# Mutations in a minibinder against the toxin RelE

A phenylalanine projects from a helix of RelE, a bacterial addiction module toxin, amid nonpolar and charged neighbors. This site is the subject here, together with a 75-residue minibinder that faces it. All structures and effects on binding are computed from predictions of the interface, and none is measured.

Target sequence: MRPERPLLWVASSKRDYREFPSRVQDGFGFELYLAQTGQHPPSAKPLRGFGSGTLELVEDFDGDTYRTVYTVRFGEAIYVLHAFKKKSKRGIKTPQSDIDLIRRRLRDAEQDHAQRFKKESKR

Starting binder: MRKKLKEIIERYYERLMNGGDPEEVLKELIEEVAKYAEKDEDAKIILDFLKMLYEKGDNLENAPVHLEAIIKWLS

Co-folded model of the target and the binder:
Amino acid sequence: MRPERPLLWVASSKRDYREFPSRVQDGFGFELYLAQTGQHPPSAKPLRGFGSGTLELVEDFDGDTYRTVYTVRFGEAIYVLHAFKKKSKRGIKTPQSDIDLIRRRLRDAEQDHAQRFKKESKR
Amino acid sequence: MRKKLKEIIERYYERLMNGGDPEEVLKELIEEVAKYAEKDEDAKIILDFLKMLYEKGDNLENAPVHLEAIIKWLS
């Protein structure tokens, strides 16, 4: 029995996610919930180049592939780093611009985690 | 127990696909899954998720999508 961790959205990731078709958002809904409870979502795979704590969820809809990248590296919360549509599924790796964005937002999440979950601060 | 839970979810999914009222179907599904949640962690996770969907009430037309995701997880 695990307490669910809060789902925190970095920068514009929530706005980008909410621009997905509602069916896609609902398709990711249970998987994000699973991640919050410490379970492994069925579509989750480690994002290459980011270690085992940063994962990508996949939802296919109407011929398009949608991706949501999150990290569990910061134990008190799940940080959603990026939500985007991949235009091709066949062997084309994630564009470098999305990789660079995810890397920047991983640093942002680390800073937010340190500020939000400081153990010694009473402020 | 996953096999049993999957069969349960599939029955209610079929009711939704056959035009069942999402609010009524989800309410009954919650009641049935609750029978297993005390002893089964998967059932507890599903129950808590379904209660959250039911209490929100604003995306019930996409209930089949949520049940499909649960079925995929149990497969």

The binder's third and fourth helices lie against that phenylalanine, Phe30. Each design mutates the incumbent, the best binder so far, and replaces it only if predicted to be better.

## 1. Position 52

In silico, methionine 52 to isoleucine should leave affinity about the same. On helix 3, methionine grazes target Tyr33 and isoleucine rests against it, but the closer contact brings no evident benefit.

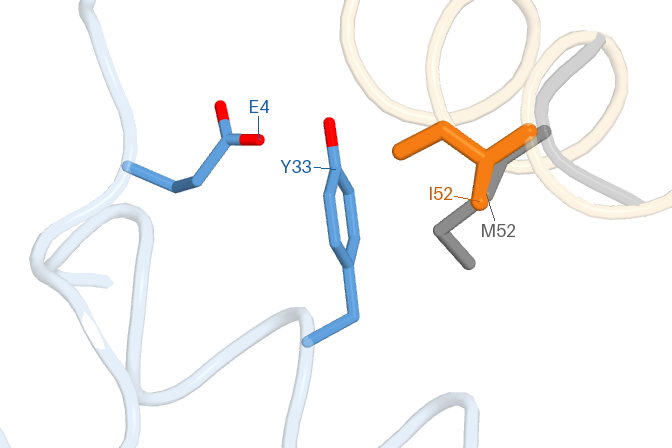
Methionine 52 to isoleucine, with the old side chain gray, the new one orange, and target Glu4 and Tyr33 blue. Here and below, any dashes link polar atoms that lie close in one sampled model; the text goes by what most predictions agree on, which may be fewer bonds.

## 2. Position 66

Introduced into the incumbent, histidine 66 to leucine produces a predicted loss in binding. The histidine on helix 4 lies against target Asp26, whereas the variant cannot be placed reliably. A polar ring probably suits that carboxylate better than a hydrocarbon does.

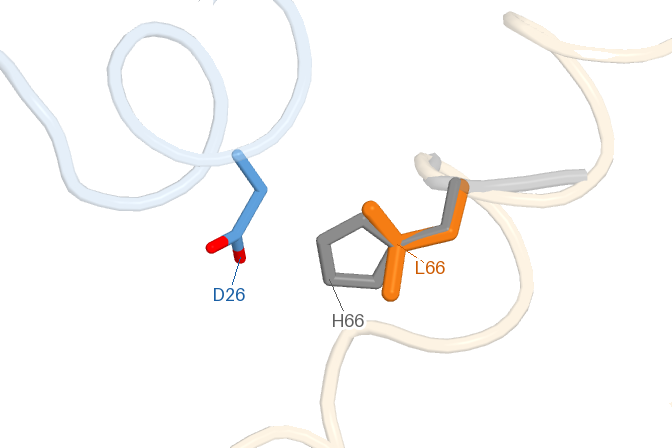
Histidine 66 to leucine beside target Asp26.

## 3. Positions 48, 49 and 69

With aspartate 48 to lysine, phenylalanine 49 to alanine and alanine 69 to serine, modelled recognition is far poorer. Originally Asp48 brushes target Tyr33, Phe49 covers target Gly29, Phe30 and Tyr33, and Ala69 meets Phe30. No dependable pose remains. Losing the aromatic ring is a likely cause, although the mutations are not separated.

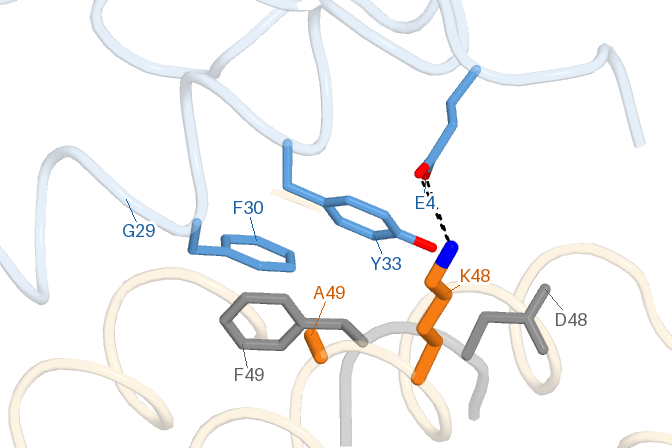
Phenylalanine 49 to alanine and aspartate 48 to lysine, with target Gly29, Phe30 and Tyr33.

## 4. Position 73

In the computed complex, the tryptophan 73 to glutamate variant binds far less favorably. The indole on helix 4 spans target Phe30, Leu34 and Pro42, and with glutamate the binder's placement is uncertain. A smaller, charged group presumably cannot cover this nonpolar patch.

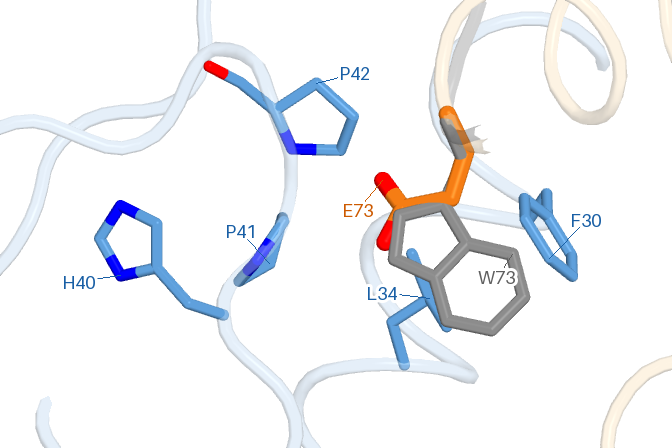
Tryptophan 73 to glutamate, laid onto the earlier pose, with target Phe30, Leu34 and Pro42.

## 5. Position 41

For glutamate 41 to aspartate, predicted affinity is essentially flat. This helix 3 residue only skims target Met1, so the shorter acid seems to forfeit little by falling out of contact.

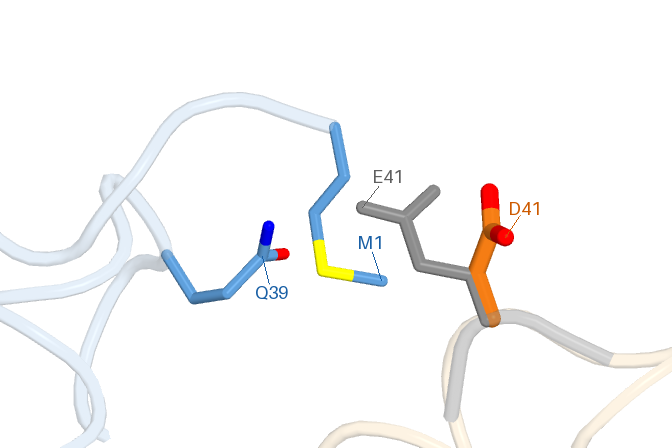
Glutamate 41 to aspartate, with target Met1 and Gln39.

## 6. Position 69

Alanine 69 to lysine is expected to strengthen binding, and this design becomes the incumbent. Alanine on helix 4 touches only target Phe30. Lysine keeps that contact, adds target Gly27 and forms salt bridges with target Glu31 and Glu59. Its methylenes apparently suit the ring while its amine reaches the acids beyond.

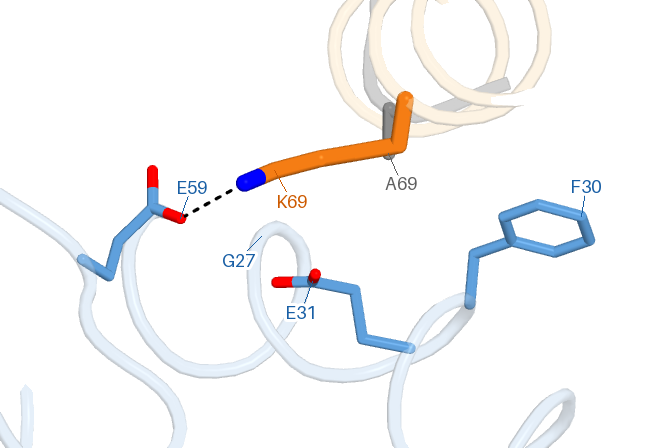
Alanine 69 to lysine among target Gly27, Phe30, Glu31 and Glu59.

## 7. Position 45

By computation, isoleucine 45 to tryptophan should lower affinity sharply. Isoleucine on helix 3 fits against target Tyr33 and Gln39, but the variant finds no convincing arrangement. The indole may be too bulky for this space.

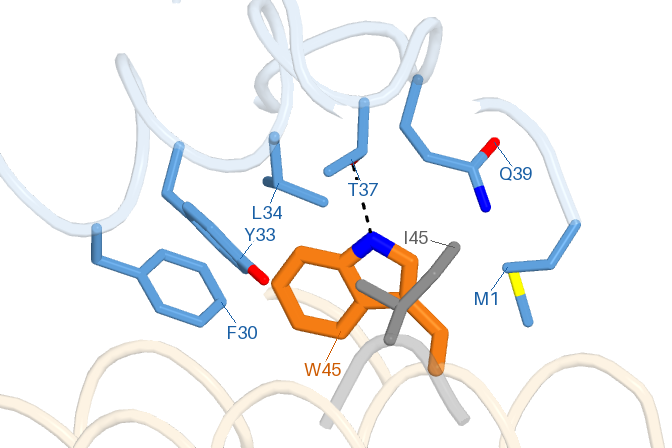
Isoleucine 45 to tryptophan, with target Tyr33, Leu34, Thr37 and Gln39.

## 8. Positions 59, 65 and 68

Together, asparagine 59 to histidine, valine 65 to isoleucine and glutamate 68 to lysine produce a predicted gain, and all are carried forward. Loop residue 59 newly reaches target Ser22, Ile65 keeps valine's contacts with target Arg23 and Asp26, and residue 68 stays off the interface. Binder Lys69 gains a hydrogen bond to the backbone of target Gly27, while binder Lys72 leaves target Pro42. No single mutation can be credited.

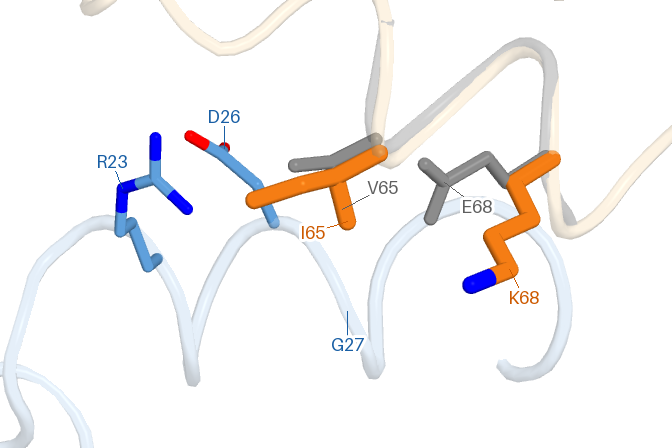
Valine 65 to isoleucine and glutamate 68 to lysine, with target Arg23, Asp26 and Gly27.

## 9. Position 35

In the lysine 35 to leucine variant, modelled recognition roughly equals the incumbent's. Neither side chain at this helix 2 position holds a contact with RelE.

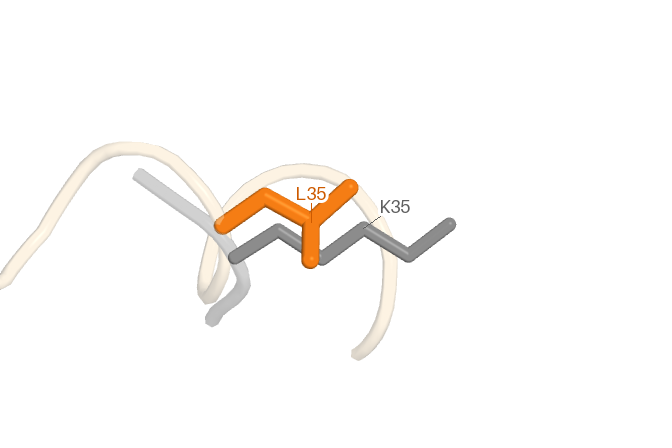
Lysine 35 to leucine, with no target residue near enough to draw.

## 10. Position 53

In the modelled complex, the leucine 53 to valine variant binds more favorably and becomes the incumbent. Neither residue on helix 3 engages RelE consistently. Elsewhere, binder Ile45 loses contact with target Met1, and binder His66 loses hydrogen bonding to target Asp26. These contacts do not explain the gain.

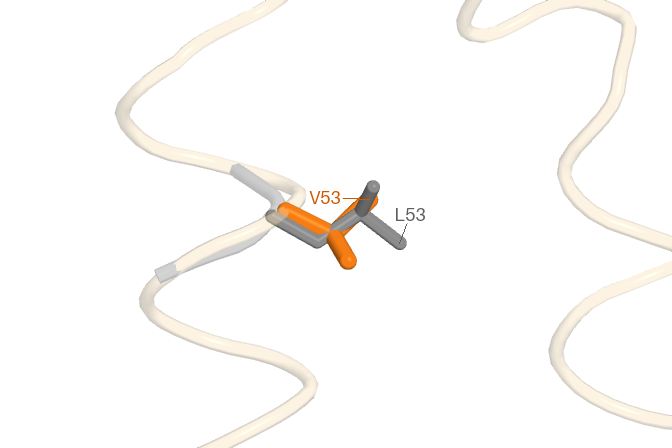
Leucine 53 to valine, with no target residue in drawing range.

## 11. Positions 45, 59 and 73

For isoleucine 45 to arginine, histidine 59 to asparagine and tryptophan 73 to tyrosine, predicted affinity falls. Arg45 keeps target Gln39 but trades Tyr33 for packing and a hydrogen bond at Thr37. Asn59 only grazes target Ser22 and Asp26, where histidine provided packing and a hydrogen bond, respectively. Tyr73 retains tryptophan's partners, and binder Ile46 gains target Phe30. The new contacts apparently fail to compensate, though the loss cannot be assigned to one mutation.

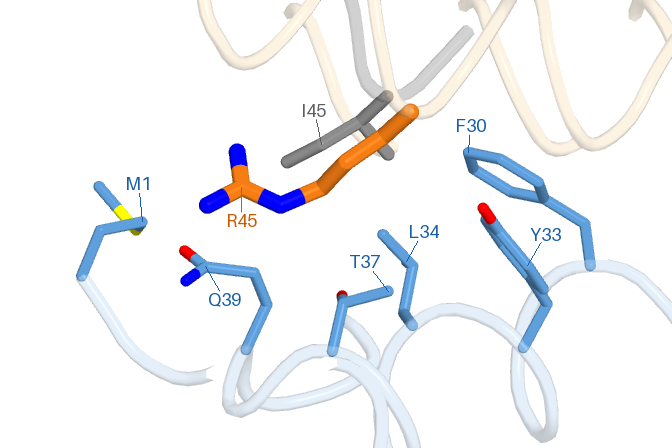
Isoleucine 45 to arginine, with target Tyr33, Thr37 and Gln39.

## 12. Position 55

Glutamate 55 to leucine leaves computed binding much as it is. This helix 3 position makes no lasting target contact, whether charged or nonpolar.

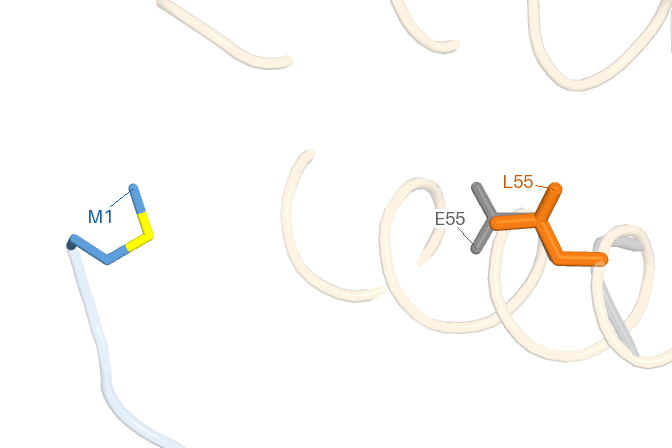
Glutamate 55 to leucine, with target Met1.

## 13. Position 65

In silico, isoleucine 65 to lysine should greatly reduce affinity. Isoleucine on helix 4 sits against target Arg23 and Asp26, and the variant has no trustworthy pose. Valine and isoleucine both fit here, which suggests that lysine sacrifices compact packing and perhaps repels Arg23.

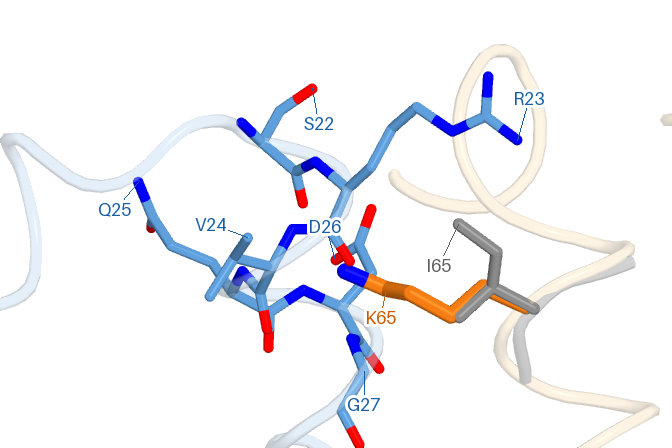
Isoleucine 65 to lysine, laid onto the earlier pose, with target Ser22, Arg23 and Asp26.

## 14. Positions 41, 44 and 56

Introduced together, glutamate 41 to lysine, lysine 44 to arginine and lysine 56 to arginine produce no appreciable change in predicted binding. Glu41 had only a glancing contact with target Gln39, and none of the new helix 3 side chains settles on RelE.

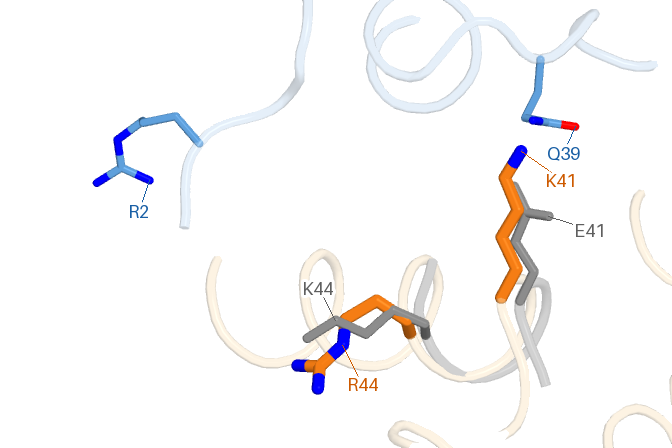
Lysine 44 to arginine and glutamate 41 to lysine, with target Arg2 and Gln39.

## 15. Position 49

In the phenylalanine 49 to glutamine variant, computed recognition is far poorer. Without the helix 3 ring over target Gly29, Phe30 and Tyr33, the binder cannot be positioned with confidence. A polar amide is probably a poor partner for this aromatic surface.

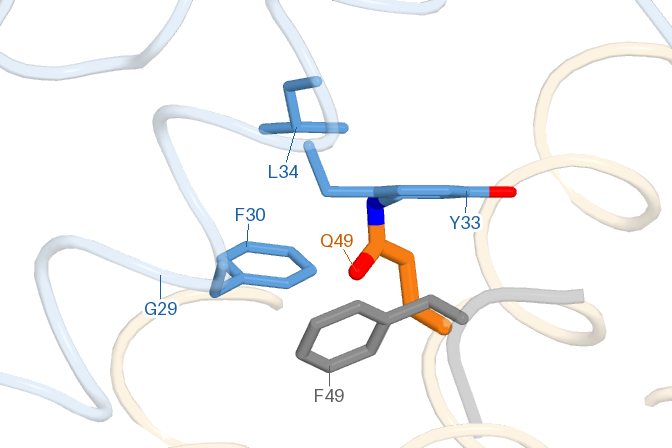
Phenylalanine 49 to glutamine, with target Gly29, Phe30, Tyr33 and Leu34.

## 16. Positions 41, 49 and 72

The variant combining glutamate 41 to phenylalanine, phenylalanine 49 to tryptophan and lysine 72 to arginine is modelled to bind far less favorably. Its pose is unresolved. Glu41 and Lys72 scarcely reached target Gln39 and Ser43, respectively, so crowding at the closely packed position 49 is a plausible but unisolated cause.

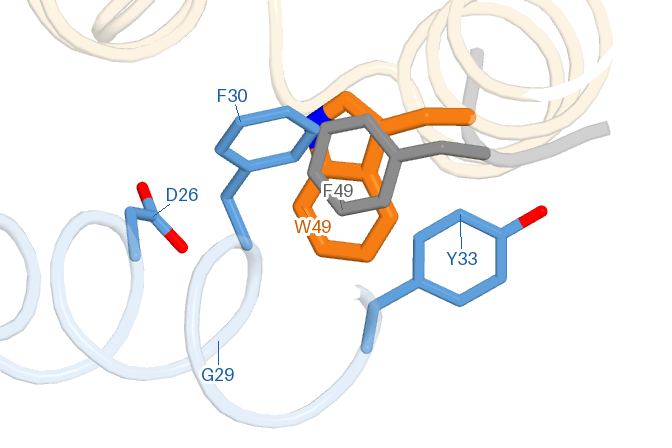
Phenylalanine 49 to tryptophan, with target Asp26, Gly29, Phe30 and Tyr33.

## 17. Positions 52, 59 and 66

For methionine 52 to phenylalanine, histidine 59 to asparagine and histidine 66 to leucine, predicted affinity drops steeply. Residue 52 leaves target Tyr33, and residue 59 loses target Ser22 and its hydrogen bond to Asp26, although Leu66 still touches that aspartate. Binder Phe49, Ile65 and Lys69 lose, respectively, packing on target Gly29, packing on Asp26 and the hydrogen bond to Gly27. Despite new packing at target Met1 and Glu31, the combination appears to loosen the interface broadly.

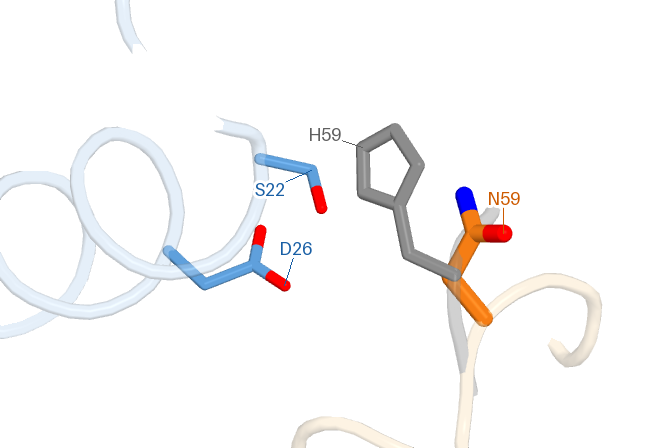
Histidine 59 to asparagine, with target Ser22 and Asp26.

## 18. Positions 41, 55 and 73

Glutamate 41 to proline, glutamate 55 to lysine and tryptophan 73 to lysine are together expected to weaken binding severely. The binder adopts a different pose, with none of these residues holding the target. The glutamates had little or no contact, so losing tryptophan's cover of target Phe30, Leu34 and Pro42 is the likelier cause, though proline may also disturb helix 3.

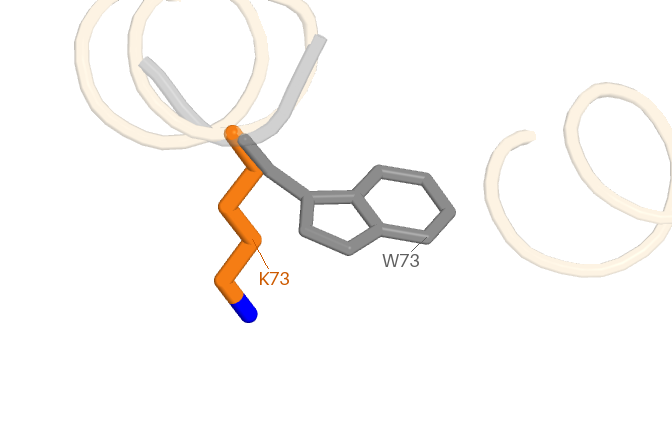
Tryptophan 73 to lysine, with the old binder laid onto the new pose and no target residue close enough to draw.

## The final design and the preferences of the site

Design 10 is the best overall, with a confidently modelled interface and far better predicted binding than the start. It carries leucine 53 to valine, asparagine 59 to histidine, valine 65 to isoleucine, glutamate 68 to lysine and alanine 69 to lysine.

Final binder: MRKKLKEIIERYYERLMNGGDPEEVLKELIEEVAKYAEKDEDAKIILDFLKMVYEKGDHLENAPIHLKKIIKWLS

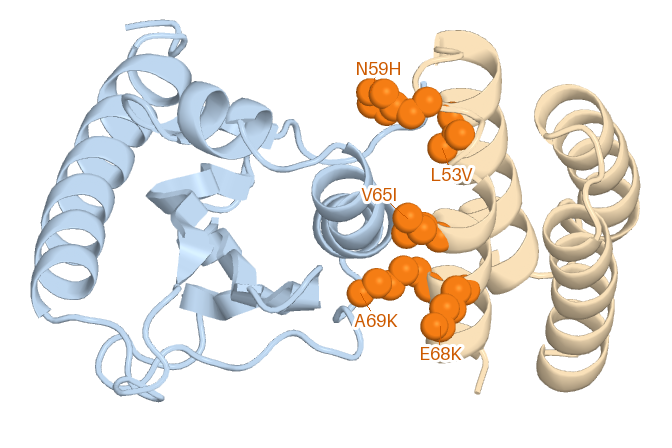
The final complex, with the target pale blue, the binder pale orange and side chains that differ from the start as orange spheres.

The predictions favor a fitted nonpolar cover around target Phe30 and Tyr33: phenylalanine at binder position 49 and tryptophan at 73, supported by isoleucines at 45 and 70. Beside it, lysine at 69 pairs with target Glu31 and Glu59. Around target Asp26, they favor the binder's polar His59, Asn62 and His66, with a compact branched residue at 65. Valine is preferred at 53 for reasons the contacts leave open, while the substitutions tried at 35, 44 and 56 matter little.

They argue against charge at 73, lysine at 65, tryptophan at 45, leucine at 66 and every tested replacement for phenylalanine at 49.